Changing a minibinder against an archaeal DUF1801 domain-containing protein

The target, a DUF1801 domain-containing protein from Archaea: MLRRLRRTIQAAAPDAEEVLSYGMPAFRQRRILVYFAAFKDHCSLFVGSAGVRRQFSAELGPFMTGKGTARFTPDRPLPARLVTRIVKARVAEIAVRRAT

The starting binder: QRRYPLSPEQFRIVRGFLAFQAADLGPEARDPRKVEEAFEEAIEVLQEFGIPLDESQIDRLRELFRKLVRRQ

Modelled complex:
Amino acid sequence: MLRRLRRTIQAAAPDAEEVLSYGMPAFRQRRILVYFAAFKDHCSLFVGSAGVRRQFSAELGPFMTGKGTARFTPDRPLPARLVTRIVKARVAEIAVRRAT
Amino acid sequence: QRRYPLSPEQFRIVRGFLAFQAADLGPEARDPRKVEEAFEEAIEVLQEFGIPLDESQIDRLRELFRKLVRRQ
Repeated sequence: MLRRLRRTIQAAAPDAEEVLSYGMPAFRQRRILVYFAAFKDHCSLFVGSAGVRRQFSAELGPFMTGKGTARFTPDRPLPARLVTRIVKARVAEIAVRRAT
Repeated sequence: QRRYPLSPEQFRIVRGFLAFQAADLGPEARDPRKVEEAFEEAIEVLQEFGIPLDESQIDRLRELFRKLVRRQ
């Protein structure tokens, strides 16, 4: 369910805002953190960084349907701890690029 | 007649997202397999999020993506 996902992302990145980017719902803190959407039978999450996707690939694996998008449902949610770690890693990545 | 022709606005969205993904590759842009993987991921995202793409459109976008990567 997207409500729990939103709460988790907002807690992990309090300065992020929910926006539409390329017509897709997303959270952004200077740059895109994730894209997400709800569909009839599942929800989807796409992490906005190839590096972060690789860092968490083992943990994302059970949810992946291809190479980039994780799918989840109310019966098999993305663990809040995993989402928190992904979002914080992306925020840190963006902060490093700003410093350099 | 194929269905789901991209409007000019949809094409700008698709091109913008592909440019974003091309820029995100960094050093992996030198590896043709990583470039193709990134393209496939980007197409999956666009299709997952409701942008209809047929095989002919995907083939044209693949060439566009390769050009965008070379510009990096």

Nothing here is measured in a lab: both the structures and the effect of each change are computed predictions.

Round 1. What does D24->E do in the binder's first helix?

Prediction: affinity is higher, and this design becomes the parent, the best so far, on which further changes are made. D24 forms a salt bridge with target R97, while the longer glutamate pairs with target R31 and R90. The extra reach probably suits this cluster of arginines. Binder F20 also gains contact with target G48, though binder G16 loses its backbone hydrogen bond to target Y22.

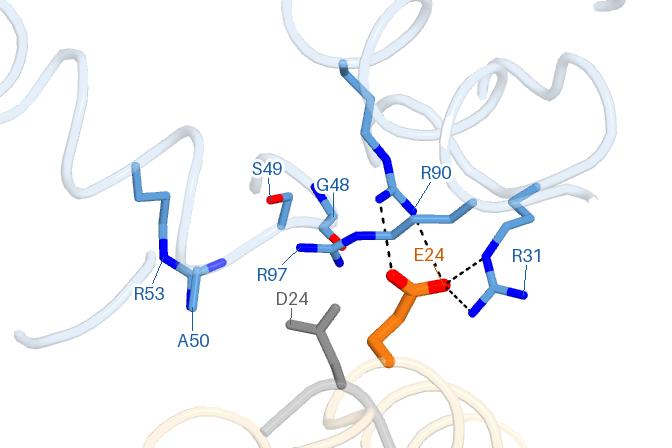
D24->E near target R31, R90 and R97, with the old side chain gray, the new one orange and target residues blue. Dashes in these pictures mark polar contacts in a single prediction; the text follows the consensus of the predictions, so the two can differ.

Round 2. What follows from E40->R + E41->Q + V45->A in the second helix?

Prediction: the effect is positive, giving a new parent. Position 40 gives up its salt bridge with target K67. Q41 trades a salt bridge with target R53 for a hydrogen bond, and also bonds to the backbone of target K67. A45 touches target F46, as valine did. Binder G16, F17 and F20 pick up contacts with target Y22, so the helices may sit better, but no single change can take the credit.

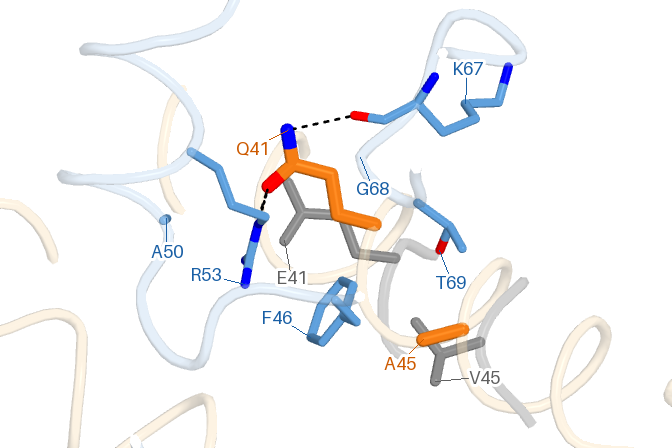
E41->Q and V45->A with target F46, R53, K67 and G68.

Round 3. How does the binder fare with F17->Y + A45->R?

Prediction: affinity is far lower, and the parent stays. The variant has no reliable modelled placement on the target. In the parent, F17 lies against target Y22, M24, Y35 and F46, and A45 also touches that F46. An added hydroxyl or a long charged side chain could each disturb this largely nonpolar patch.

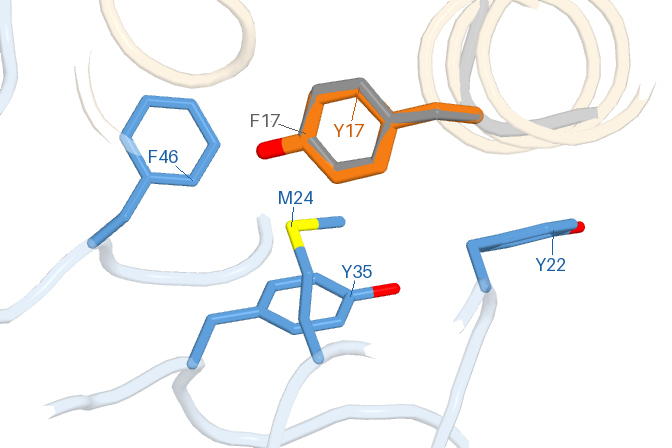
F17->Y laid onto the parent's pose, with target Y22, M24, Y35 and F46.

Round 4. What happens with E24->D?

Prediction: the change is damaging and is dropped. Aspartate keeps the salt bridges to target R31, R90 and R97 but leaves target S49. Binder F17 loses contact with target Y22, and binder F20 with target Y35 and G48. As in round 1, glutamate is favored, perhaps because its length lets the charges pair while the helix stays well seated.

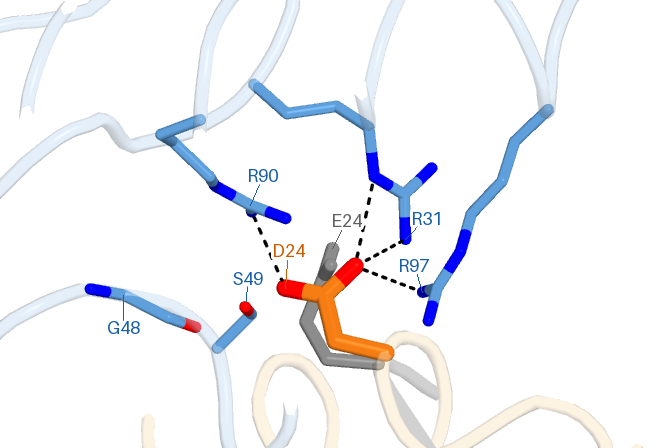
E24->D with target R31, S49, R90 and R97.

Round 5. What comes of F20->D in the first helix?

Prediction: this is advantageous and is carried forward. Phenylalanine rests against target Y22, I32, Y35 and G48. Aspartate keeps only Y22, but adds a hydrogen bond to it, and binder R40 now touches target K67. A small polar group may suit this spot near the target's arginines better than a bulky ring.

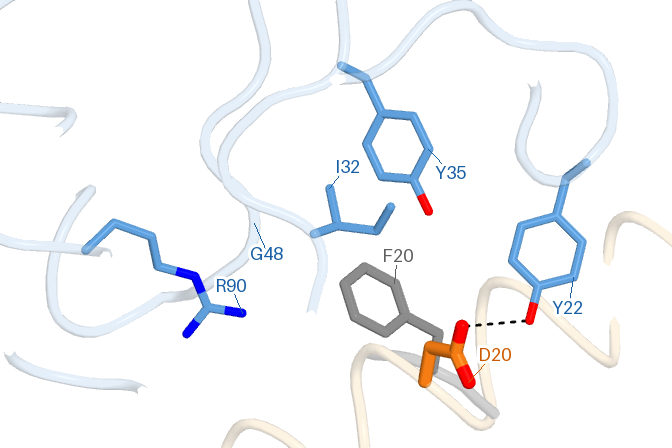
F20->D with target Y22, I32, Y35 and G48.

Round 6. How do E37->D + E48->P affect the second helix?

Prediction: affinity is lower, so neither is kept. The shorter D37 loses the salt bridge to target R54. E48 hydrogen-bonds to target H42 and S44 and pairs with target R71, whereas proline only touches target F39. Neighboring binder F49 also loses target Y35 and F36. Either change could contribute.

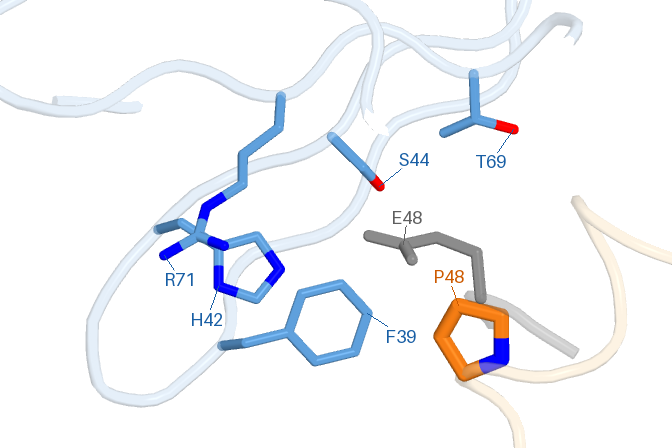
E48->P with target F39, H42, S44, T69 and R71.

Round 7. What is the result of D20->V + E24->W + Q41->E?

Prediction: the effect is strongly negative, and the parent stands. V20 cannot make the hydrogen bond to target Y22. W24 lies along target R31, R90 and R97 without offering them an opposite charge. E41 forms a salt bridge with target R53 but loses the bond to the backbone of target K67. The lost polar contacts are a plausible cause, though their shares cannot be separated.

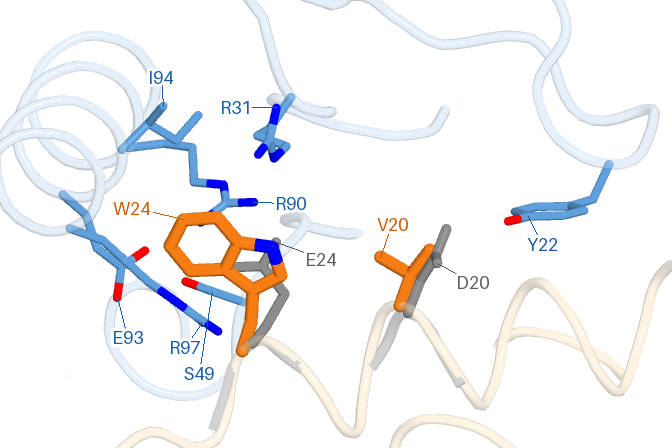
E24->W and D20->V with target Y22, R31, R90, E93, I94 and R97.

Round 8. Where do F17->Y + Q21->M + E24->S lead?

Prediction: affinity falls sharply, and all are discarded. No dependable binding arrangement emerges. Methionine cannot reproduce Q21's hydrogen bonds to target R53 and the backbone of target G48, and serine lacks E24's charge. F17->Y also appears in round 3, which makes it a suspect, but in both rounds it comes with other changes.

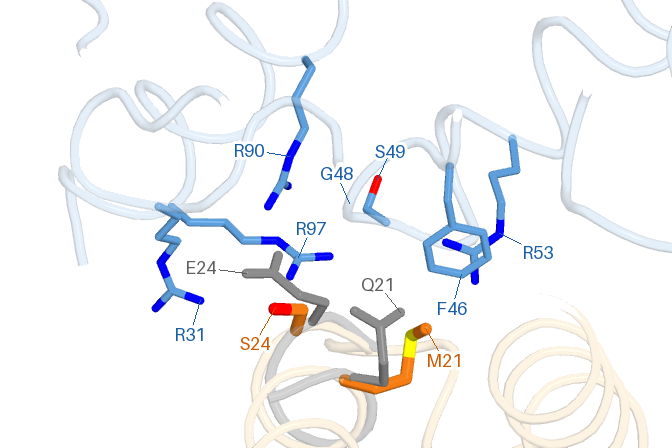
E24->S and Q21->M laid onto the parent's pose, with target R31, F46, G48, R53, R90 and R97.

Round 9. What do I13->M + E44->K do, one in each helix?

Prediction: the pair is severely damaging and is left behind. M13 touches target Y22 just as isoleucine does. E44 hydrogen-bonds to the backbone of the target loop from G66 to T69, while lysine keeps only the bond to G66 and brings a positive charge beside target K67. Position 44 looks the likelier cause, since a carboxylate can accept bonds from backbone NH groups and lysine cannot.

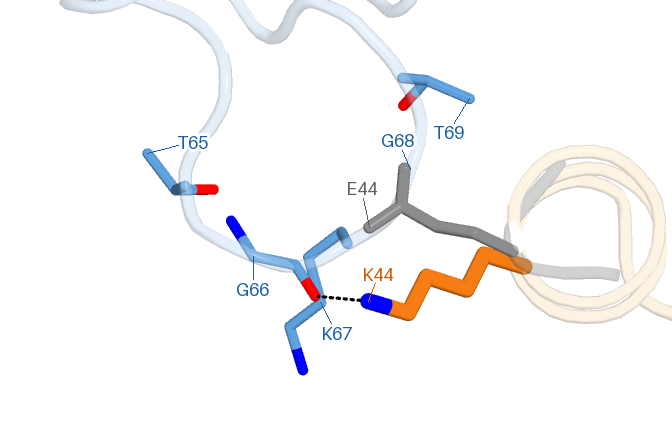
E44->K with the target loop from T65 to T69.

Round 10. What is the effect of A23->Q + R40->F?

Prediction: affinity is about the same, and the parent is retained. A23 only grazes target R31 and R97, while glutamine rests against R31. F40 touches target K67, as arginine does. Both positions appear to lie at the rim, where there is room for different side chains.

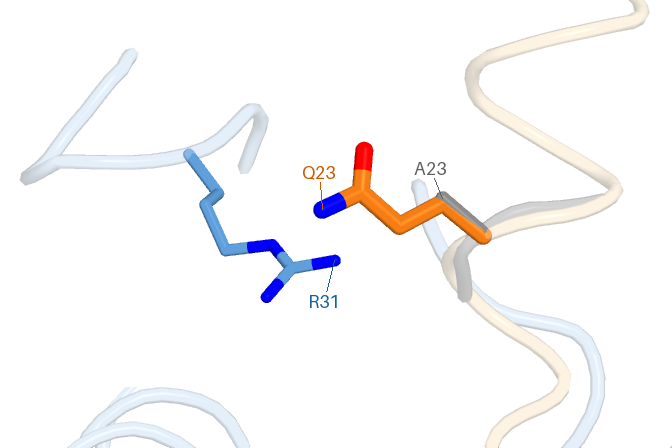
A23->Q with target R31.

Round 11. How does the design respond to I13->D + K34->R?

Prediction: affinity is higher, and this becomes the parent. Binder position 13 still touches target Y22, and position 34 still lies against target R54 despite their like charges. The contacts do not explain the gain.

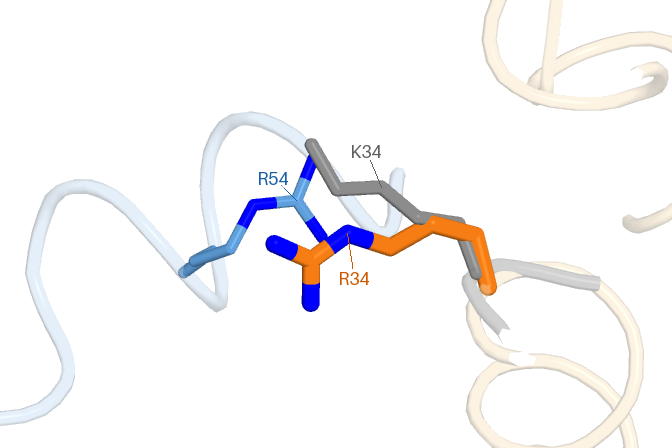
K34->R with target R54.

Round 12. What does E48->P do alone?

Prediction: the effect is negative, so E48 stays. The bonds to target H42, S44 and R71 again give way to a contact with target F39, and binder F49 loses target Y35, F36 and S44. Proline lacks glutamate's polar end and may distort the helix. This change could account for the loss in round 6 without E37->D.

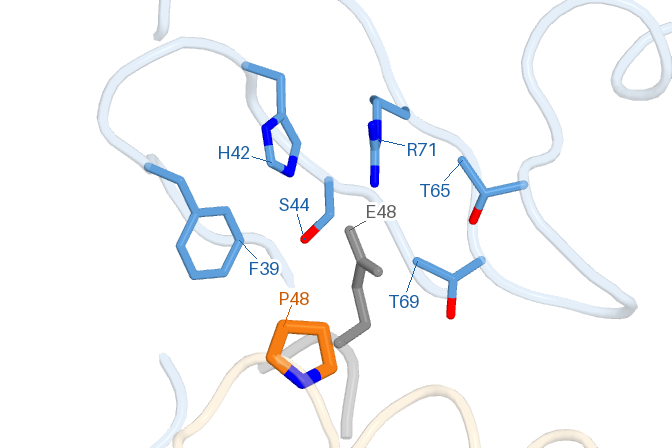
E48->P with target F39, H42, S44, T69 and R71.

Round 13. What comes of A23->D + R34->K + R40->D?

Prediction: the combination is tolerated, with no clear gain, and is not adopted. D23 adds salt bridges to target R31 and R97, and D40 to target K67, while binder Q21 loses its bond to target R53. K34 meets target R54 as arginine does. This hints that R34 is not essential to round 11's gain, though effects could be cancelling.

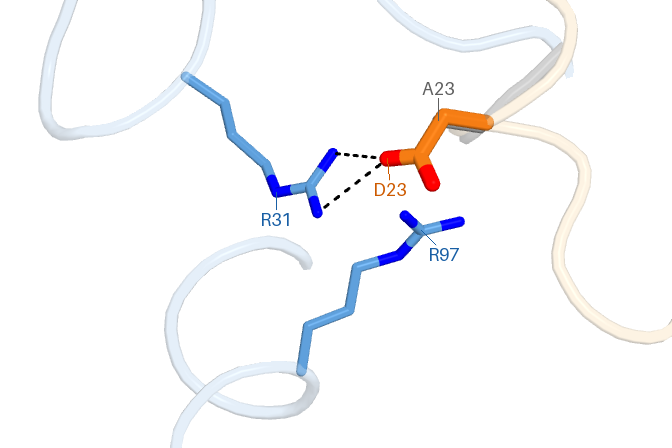
A23->D with target R31 and R97.

Round 14. And A23->D by itself?

Prediction: the effect is neutral, and alanine remains. Aspartate keeps the backbone bond to target R97 and adds salt bridges with target R31 and R97. Binder E24 already pairs with those arginines, so another acid may have little to add.

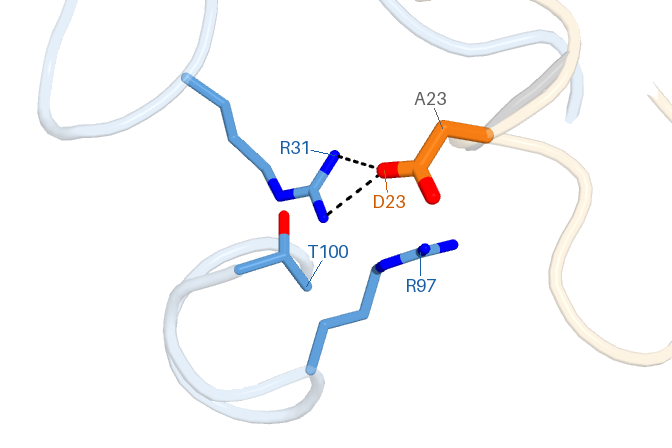
A23->D with target R31, R97 and T100.

Round 15. What happens with E28->D in the loop between the binder's helices?

Prediction: affinity is essentially unchanged, as is the parent. Either acid forms a salt bridge with target R54. A loop may absorb a difference in length more easily than the helix does at position 24.

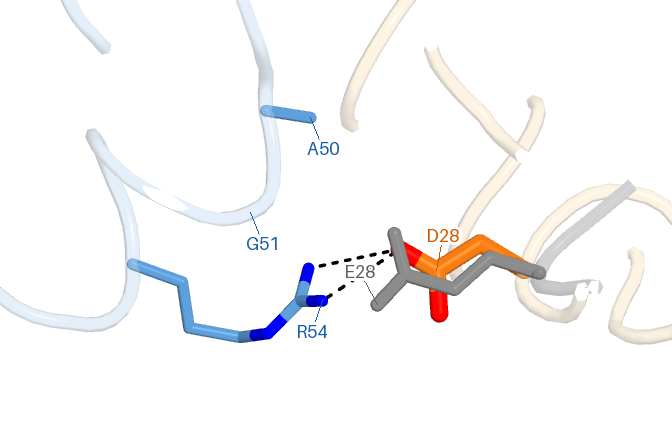
E28->D with target A50, G51 and R54.

Round 16. How does D13->N fare?

Prediction: it is tolerated, without displacing the parent. Asparagine lies against target Y22 as aspartate does, which suggests that negative charge is not required here.

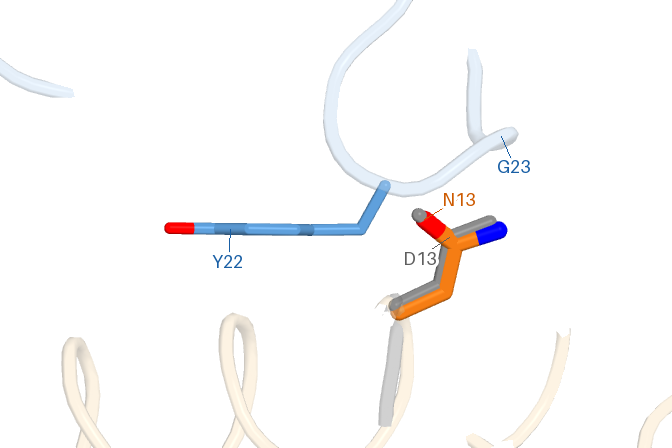
D13->N with target Y22 and G23.

Round 17. What does R40->D do alone?

Prediction: there is no clear effect, so R40 is kept. Arginine has no lasting target contact in this parent, and aspartate forms a salt bridge with target K67. Exposed charge pairs often gain little over contact with water, which may be the case here.

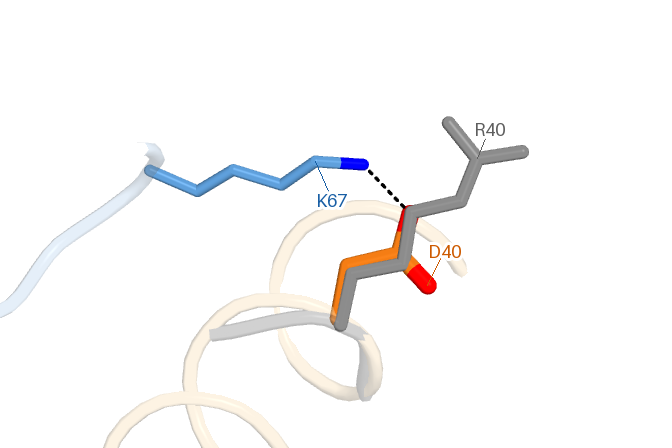
R40->D with target K67.

Round 18. What follows from F49->W in the second helix?

Prediction: affinity is similar, and phenylalanine stays. F49 rests on target M24, Y35, F36, A37 and S44. Tryptophan keeps these and extends to target F39 and F46, while binder Q41 gains contact with that F46 and binder Q21 loses it. The site seems to accept a larger ring without rewarding it.

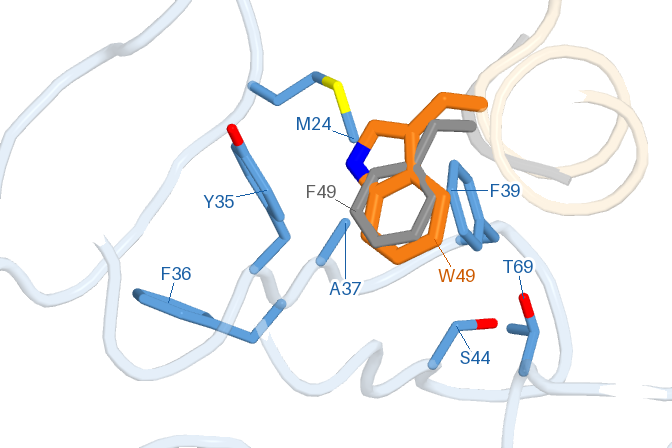
F49->W with target M24, Y35, F36, A37, F39 and S44.

Round 19. What is the result of F17->M + R34->K + E44->R?

Prediction: affinity is much lower, and the parent is kept. M17 touches the same target residues as phenylalanine, and K34 loses contact with target R54. R44 loses all of glutamate's hydrogen bonds to the target's G66 to T69 backbone and simply lies against target K67. Together with round 9, this points to position 44, although neither round isolates it.

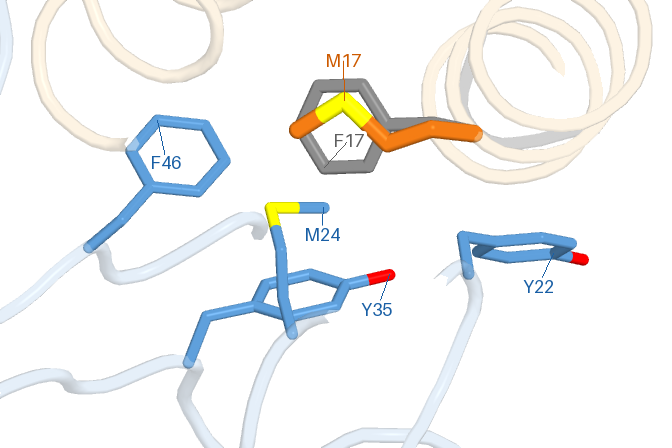
F17->M with target Y22, M24, Y35 and F46.

The best design overall comes from round 11. It carries I13->D + F20->D + D24->E + K34->R + E40->R + E41->Q + V45->A, with a confidently modelled interface and far higher predicted affinity than the start.

Its sequence: QRRYPLSPEQFRDVRGFLADQAAELGPEARDPRRVEEAFRQAIEALQEFGIPLDESQIDRLRELFRKLVRRQ

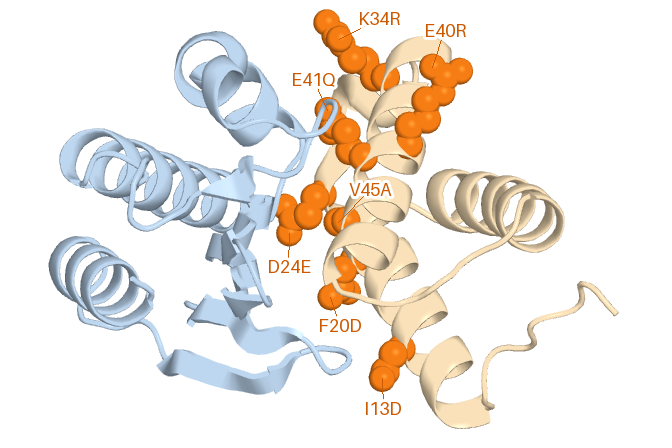
The whole final complex, with the target pale blue, the binder pale orange and side chains that differ from the start as orange spheres.

For this target, the predictions favor a nonpolar center surrounded by well-placed polar groups. Binder F17, A45 and F49 cover the target surface around M24, Y35 and F46, with tryptophan also accepted at 49. Single changes support glutamate over aspartate at binder position 24, facing target R31, R90 and R97; aspartate over phenylalanine at 20, bonding to target Y22; and glutamate over proline at 48, facing target H42, S44 and R71. Combined changes suggest keeping binder E44 against the target's G66 to T69 loop, and Q21 and Q41 near target R53.

The predictions argue against proline at binder position 48 and, with less certainty about the cause, against positive side chains at 44 or 45, tyrosine at 17 and uncharged residues at 24. Position 28 accepts either acid, and 13 accepts aspartate or asparagine. Positions 23 and 40 are permissive, and adding salt bridges there brings no clear predicted gain.